A patch of exposed hydrocarbon bordered by charges and backbone groups asks two things of a binder: shape to fit the nonpolar surface, and polarity to suit its surroundings. The site considered here, on a DUF2922 domain-containing protein from Thermotogota, posed this problem across strands, loops and a helix. The binder was a helical miniprotein of 92 residues. All structures were computed, and every verdict on binding came from a prediction of interface quality rather than a measurement.

Target sequence: MAKKLRMSFVNSTDGKRKTIYLNDPKADLTDTEVQNAMDSFVGVFIPSGYEKDSATIVDTTTNELFDLIQ

Starting binder: NEENDSPEAKRKRRELRNMFRRAIGLIDKYSPDDPDHQEVRRLFVEALERLERMGEAELMREYGRYKRALARVLSRLANKKKEKEAAAGLAQ

Backbone model:
């Protein structure tokens, strides 16, 4: 039913991680769009010293997503 | 430091504060029990606390960056908000 975009950031100095989730990512969301958004969050929501690490589409429903996207 | 802010700095700080409050309010209204969004909420609260601690010079330097990041988040929420707003009536 609901999908989330999970954006993970890591501070390479201390290994700590911070994560931002946004609901209902666009169907045509590109890697470039996600990376640009993550860059804009550093220094605002994510402290300086963190760098973008990964982004994942997370499906929180179990009744339909067959793992076709894995 | 607020009482030492110029009128422009006071206005910009209030604008960003209101944008943070709007983003936090949307989480509270639509995702109050979701642990993932509660962590995002914590990041927004921490960023708001940093904003409130900024002096005027730093605020003026950081304003554009904060506004752009907040606008991006609010725009993403607003793209889905029309469906939810028809049912719920969100503050702007």
């Amino acid at each position: 039913m609901a999908k989330k975009l999970r954006m993970s950031f890591v501070n390479s100095t201390d290994g700590k991680r911070k994560t931002i989730y946004l609901n209902d990512p666009k169907a045509d969301l590109t890697d470039t769009e996600v990376q640009n958004a993550m860059d804009s969050f550093v220094g605002v929501f994510i402290p300086s010293g963190y760098e973008k690490d990964s982004a994942t589409i997370v499906d929180t429903t179990t009744n339909e997503l067959f793992d076709l996207i894995q | 430091n607020e009482e030492n802010d110029s009128p422009e700095a006071k206005r910009k700080r209030r604008e960003l504060r209101n944008m943070f409050r709007r983003a936090i309010g949307l989480i509270d209204k639509y995702s109050p029990d979701d642990p993932d969004h509660q962590e995002v909420r914590r990041l927004f609260v921490e960023a708001l606390e940093r904003l409130e601690r900024m002096g005027e010079a730093e605020l003026m330097r950081e304003y554009g960056r904060y506004k752009r990041a907040l606008a991006r988040v609010l725009s993403r929420l607003a793209n889905k908000k029309k469906e939810k707003e028809a049912a719920a009536g969100l503050a702007q």

Each variant was made from the working design, the best ranked up to that point, and compared with it.

## Variant 1: Val40Ile and Ala47Ile

In the binder's second helix, Val40 lay against target Ile20 and Tyr21, and Ala47 against target Phe45. Once both became isoleucine, the predicted interaction weakened, and the pair was set aside. Ile47 added target Val44, but Ile40 lost Tyr21, and binder His37 and Leu43 lost contacts too. The extra bulk may have unseated the helix, though neither mutation was tested alone.

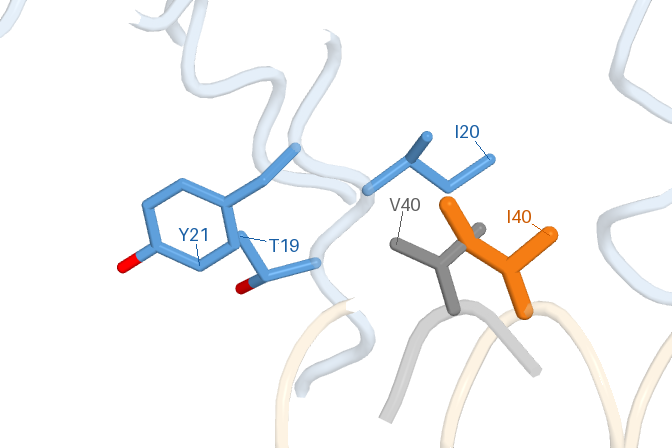
Val40Ile beside target Thr19, Ile20 and Tyr21, with the old side chain gray, the new one orange and target residues blue. Throughout, dashed lines are the polar contacts of just the one model drawn; some don't hold up in repeat predictions, and the text doesn't count them.

## Variant 2: Asp36Gln and Arg50Val

Binder Asp36 touched target Tyr21, while Arg50, farther along the second helix, hydrogen-bonded to the backbone of target Val44. Against the working design, the double mutant was predicted to bind far more weakly and was dropped. It could not be placed reliably on the target, so the cause remained open.

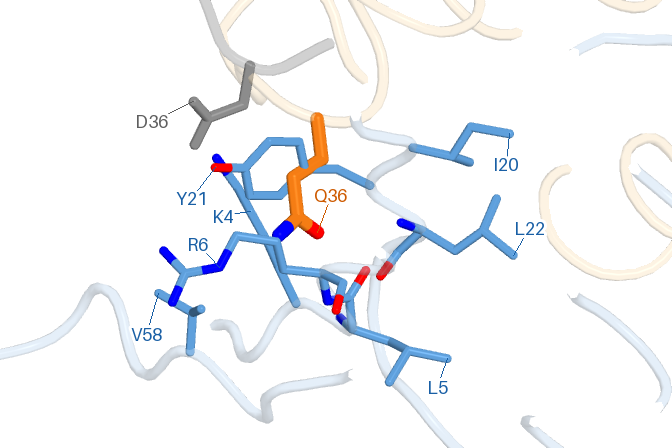
Asp36Gln, with the variant laid onto the earlier design's pose, near target Lys4, Ile20, Tyr21 and Leu22.

## Variant 3: Phe44Leu

Phe44, in the binder's second helix, met target Phe45. For predicted binding, leucine here was beneficial, and it was carried forward. Leu44 kept the contact, binder Leu43 joined it at Phe45 as binder Phe20 withdrew, and binder Val40 shifted from target Ile20 to Leu22. A smaller hydrophobic side chain probably let the helices settle more comfortably.

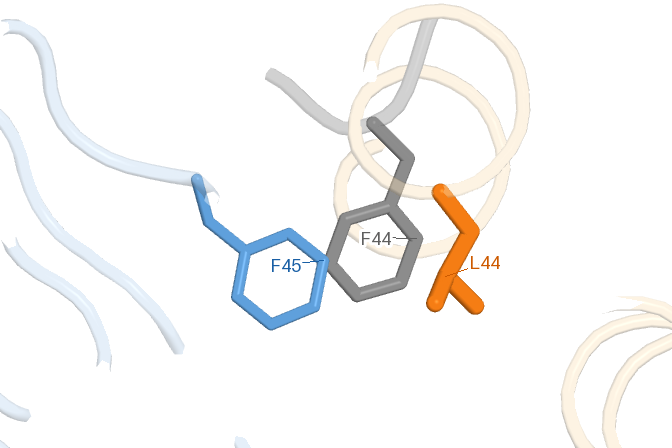
Phe44Leu beside target Phe45.

## Variant 4: Arg76Met

In the binder's third helix, Arg76 rested on target Leu22 and Pro25 and made a backbone hydrogen bond with target Asn23. With methionine introduced, the modelled interaction strengthened, and the mutation was kept. Met76 touched target Leu22 and Ala37. Binder Asp34 exchanged its salt bridge with target Lys4 for a hydrogen bond to Asn23, and binder His37 bonded to the Asn23 backbone. An uncharged side chain plausibly suited this nonpolar surface better.

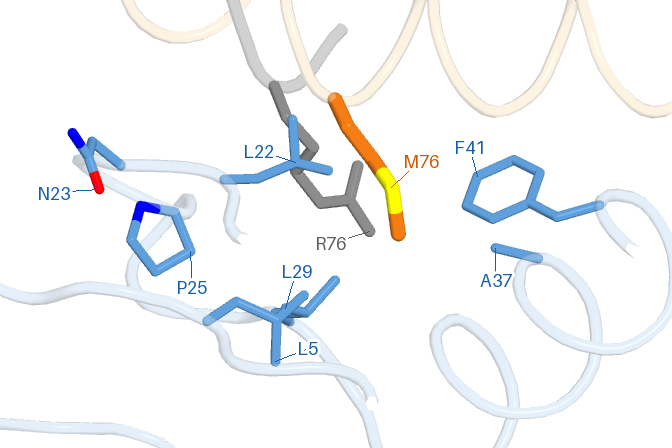
Arg76Met among target Leu22, Asn23, Pro25 and Ala37.

## Variant 5: Ala69Tyr

Ala69, in the binder's third helix, sat against target Ser40, Val44 and Phe45. Relative to the working design, the tyrosine variant was far weaker in prediction, so alanine stayed. No dependable bound arrangement emerged. A space that fitted a methyl group probably could not admit a phenol ring.

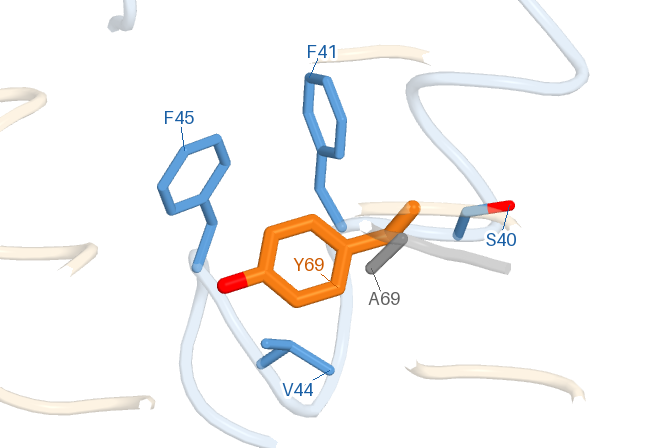
Ala69Tyr with target Ser40, Phe41, Val44 and Phe45.

## Variant 6: Tyr66Glu

One turn earlier, binder Tyr66 leaned on target Val44. For computed binding, glutamate was very harmful and was rejected. Glu66 still reached Val44, but binder His37 lost target Leu22 and its bond to the Asn23 backbone, and binder Leu43 left target Phe45. Stripping water from a carboxylate beside a nonpolar side chain was a likely cost.

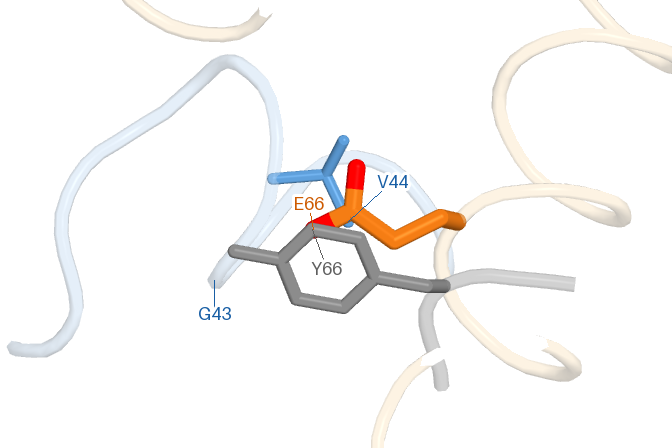
Tyr66Glu beside target Gly43 and Val44.

## Variant 7: Asn79Gln and Lys80His

Late in the third helix, binder Asn79 touched target Lys26 and hydrogen-bonded to the backbone of target Asp24, with which binder Lys80 formed a salt bridge. Once both mutations were made, the predicted interaction strengthened greatly, and both entered the working design. Gln79 stayed on Lys26, while His80 lay against target Asn23 and hydrogen-bonded to Asp24. Binder Asp34 regained its salt bridge to target Lys4, and binder Met76 moved from target Ala37 to Leu5. A closer fit to this polar loop may have outweighed the lost ion pair, but the credit could not be divided.

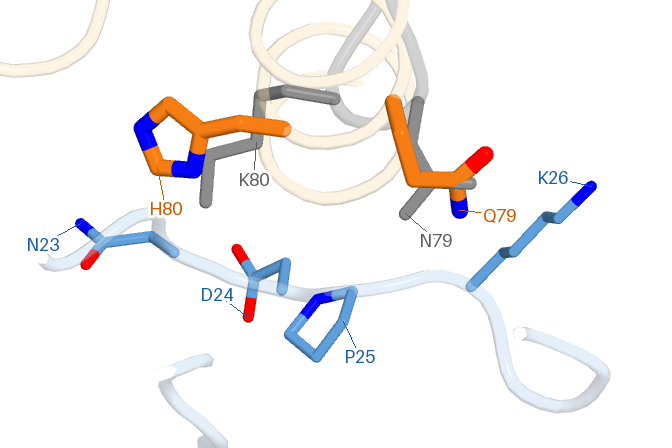
Asn79Gln and Lys80His along target Asn23, Asp24, Pro25 and Lys26.

## Variant 8: Arg65Gly

Arg65, in the binder's third helix, covered target Gly43 and Val44. The glycine variant and the working design were about equivalent in predicted binding, and arginine remained. Gly65 only grazed target Ser40 and Val44, suggesting that the arginine's contacts had contributed little.

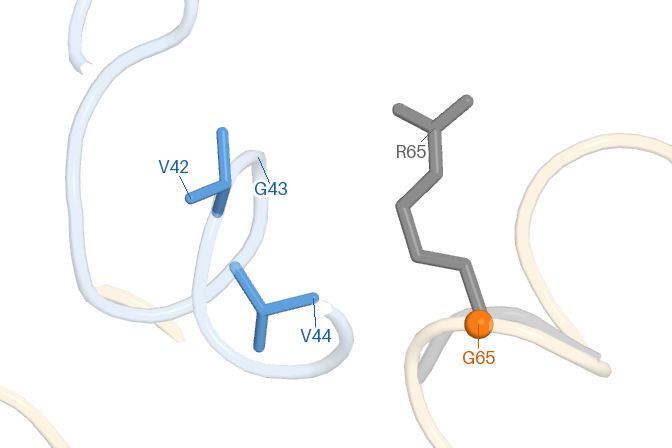
Arg65Gly near target Val42, Gly43 and Val44.

## Variant 9: Gln79Gly

Binder Gln79 lay alongside target Lys26. For modelled binding, removing its side chain was harmful, so glutamine was retained. Gly79 lost Lys26 and scarcely reached target Asp24. Both the missing contact and glycine's low helix propensity could have mattered.

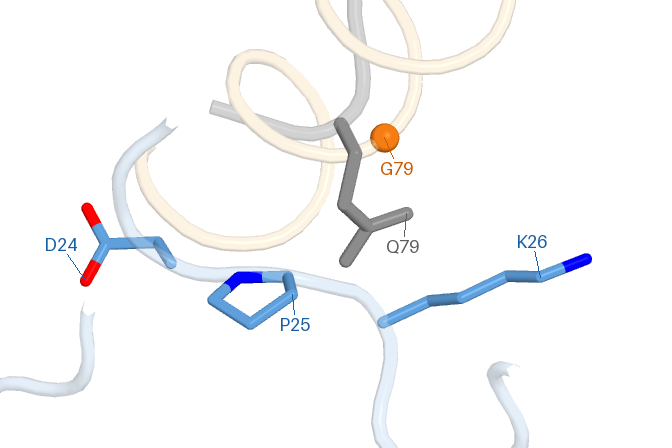
Gln79Gly beside target Asp24, Pro25 and Lys26.

## Variant 10: Met76Tyr

Binder Met76 contacted Leu5 and Leu22 on the target's strands. With tyrosine in its place, the predicted interaction persisted essentially unaltered, and methionine stayed. Tyr76 held both leucines and added target Leu29 and Ala37. The position apparently had room for a ring without rewarding it.

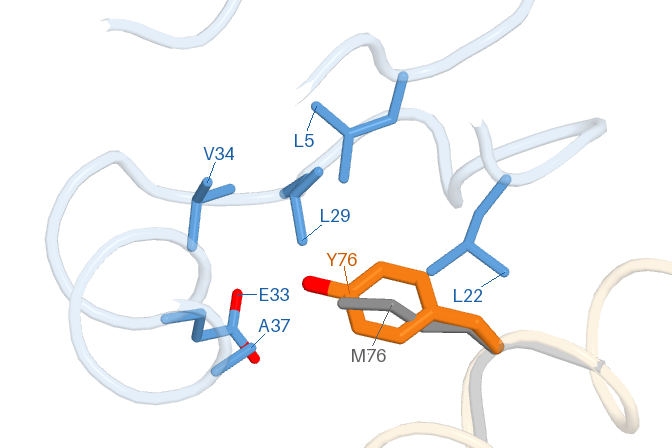
Met76Tyr among target Leu5, Leu22, Leu29 and Ala37.

## Variant 11: Val73Ile

From the third helix, binder Val73 touched target Leu22 and Phe45. Compared with the working design, isoleucine gave similar computed binding and was not adopted. Ile73 also reached target Phe41, while binder Met76 lost target Leu5, changes that may have offset each other.

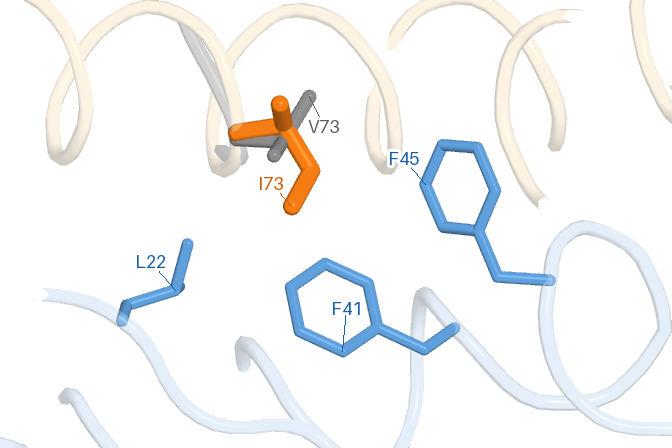
Val73Ile with target Leu22, Phe41 and Phe45.

## Variant 12: Arg50Trp and Arg72Trp

Binder Arg50 bonded to the backbone of target Val44, and binder Arg72 lay along the target helix at Asn36, Ala37 and Phe41. For predicted binding, the two tryptophans were largely inconsequential, and neither was kept. Trp50 had no stable contact, whereas Trp72 spread over target Leu5, Met7, Leu22, Ala37 and Phe41 and hydrogen-bonded to target Glu33. A gain at one position may have masked a loss at the other.

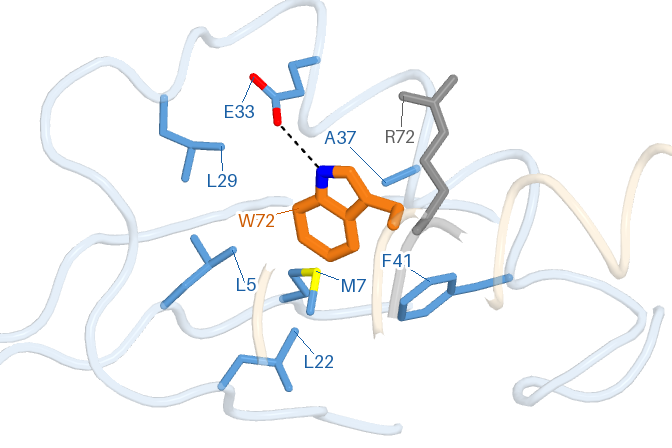
Arg72Trp among target Leu5, Met7, Leu22, Glu33, Ala37 and Phe41.

## Variant 13: His37Gln

Early in the second helix, binder His37 touched target Leu22 and Asn23 and hydrogen-bonded to the Asn23 backbone. Once glutamine was introduced, the modelled interaction weakened, so histidine stayed. Gln37 kept both neighbors but bonded instead to the backbone of target Tyr21, and binder Leu43 lost target Ile20 and Phe45. The redirected bond may have drawn the helix out of position.

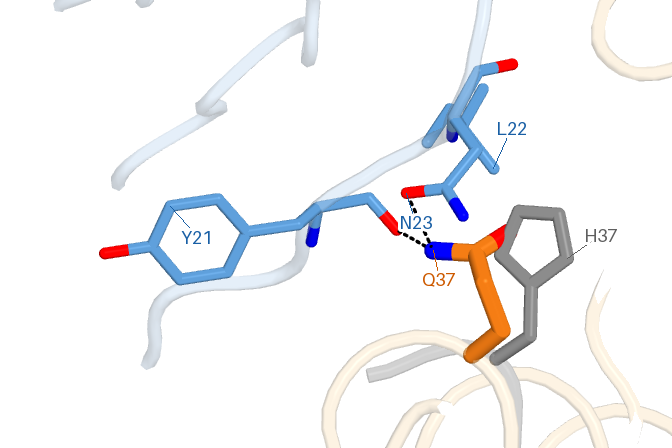
His37Gln beside target Tyr21, Leu22 and Asn23.

## Variant 14: Gly89Ala

Gly89, near the binder's C terminus, made no lasting contact with the target. Against the working design, alanine was roughly equivalent in predicted binding and was not carried forward. Ala89 likewise stayed clear of the target, which probably explained the indifference.

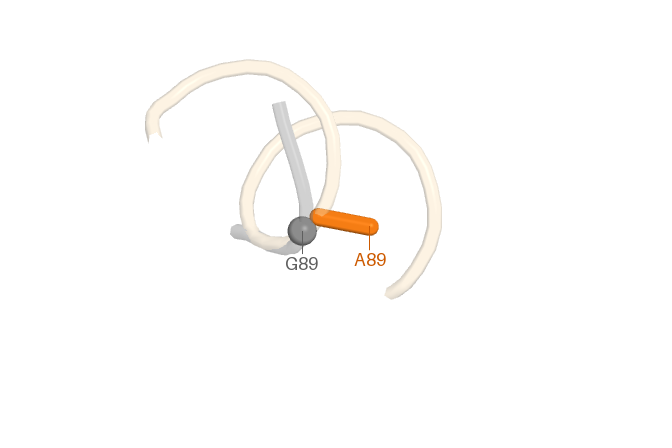
Gly89Ala, with no target residue close enough to be drawn.

## Variant 15: Arg72Met and Val73Tyr

Binder Arg72 met target Asn36, Ala37 and Phe41, and its neighbor Val73 met target Leu22 and Phe45. For computed binding, the paired mutations were harmful and were discarded. Met72 lost Phe41, Tyr73 traded Phe45 for Phe41, and binder Leu43 lost target Ile20 and Phe45. Tyrosine may have crowded a position that tolerated isoleucine, but its effect was not isolated.

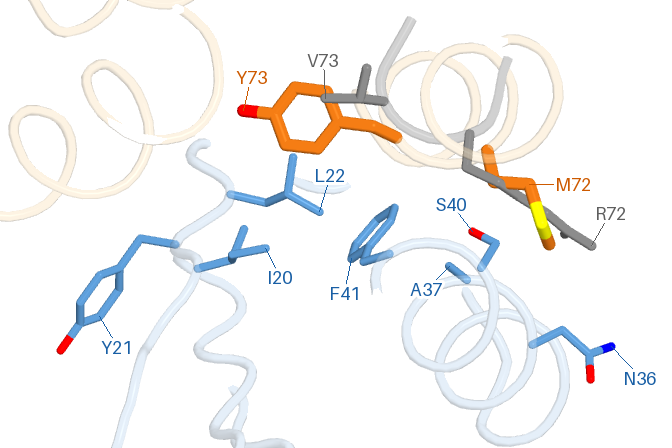
Arg72Met and Val73Tyr near target Leu22, Asn36, Ala37 and Phe41.

## Variant 16: His37Trp

Binder His37 still rested on target Leu22 and Asn23, bonded to the latter's backbone. With tryptophan introduced, the predicted interaction weakened sharply, and the mutation was rejected. Trp37 touched both residues but lacked the hydrogen bond. Glutamine had lost the same bond, which suggested that it mattered; the indole's bulk may have added to the penalty.

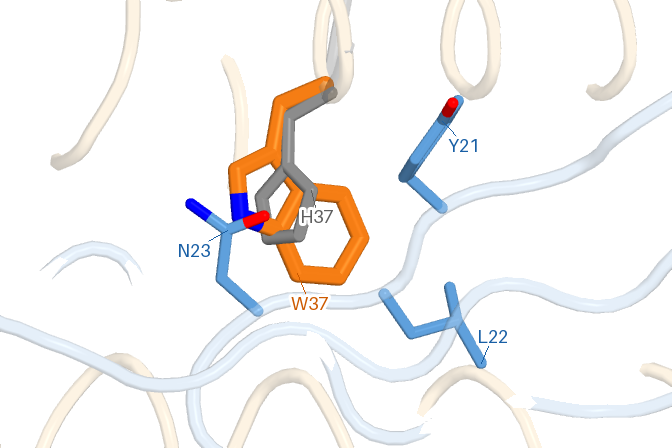
His37Trp beside target Tyr21, Leu22 and Asn23.

## Variant 17: Leu77Glu

Leu77, in the binder's third helix, only brushed target Leu22. Beside the working design, the glutamate variant was predicted to bind far more weakly, and leucine remained. Glu77 made equally slight contact, so direct interactions did not explain the result. Binder His37 lost Leu22 and binder Met76 lost target Leu5, perhaps because the charge disturbed packing within the binder.

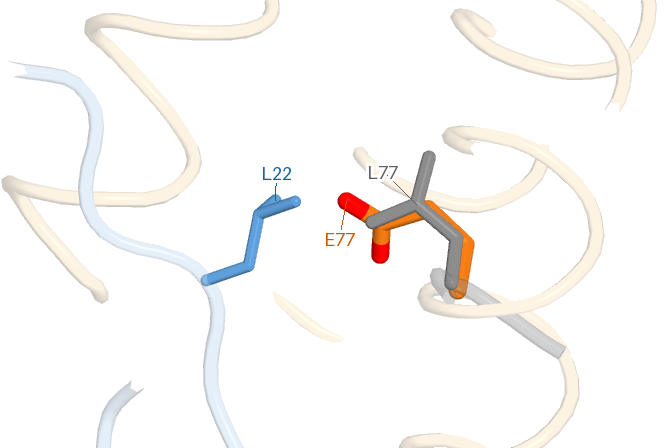
Leu77Glu near target Leu22.

## The resulting design

The best design overall was variant 7, carrying Phe44Leu, Arg76Met, Asn79Gln and Lys80His. Its predicted binding was far better than that of the start, and its interface was modelled with confidence.

Final binder: NEENDSPEAKRKRRELRNMFRRAIGLIDKYSPDDPDHQEVRRLLVEALERLERMGEAELMREYGRYKRALARVLSMLAQHKKEKEAAAGLAQ

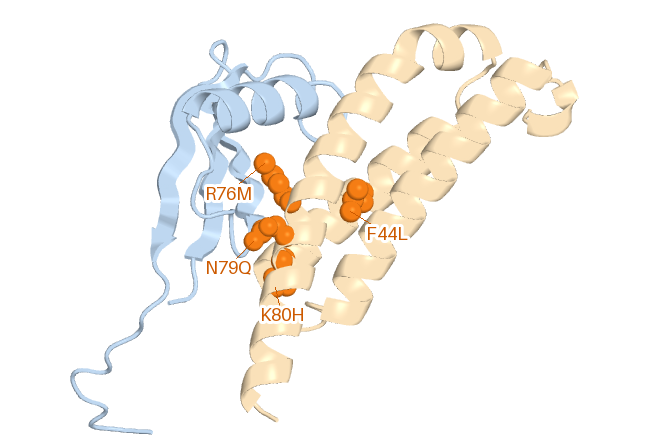
The whole final complex, with the target pale blue, the binder pale orange and the side chains that differ from the start as orange spheres.

The predictions favored a compact hydrophobic center, with binder Val40, Leu43, Leu44, Ala47, Ala69 and Val73 together covering target Ile20, Leu22, Val44 and Phe45. On the binder, leucine was preferred to phenylalanine at 44, position 69 needed to stay small, and position 76 was well served by methionine or tyrosine. At the polar border, they favored binder His37 bonded to the backbone of target Asn23, and the binder pair Gln79 and His80 against target Asn23, Asp24 and Lys26. Binder Asp34 and Asp36 supplied salt bridges to target Lys4.

The predictions disfavored glutamate at binder positions 66 and 77, tyrosine at 69, glycine at 79, and glutamine or tryptophan at 37, along with the paired mutations tried at 40 and 47, 36 and 50, and 72 and 73. On this target they rewarded snug nonpolar packing and well-placed hydrogen bonds more than larger side chains or additional contacts.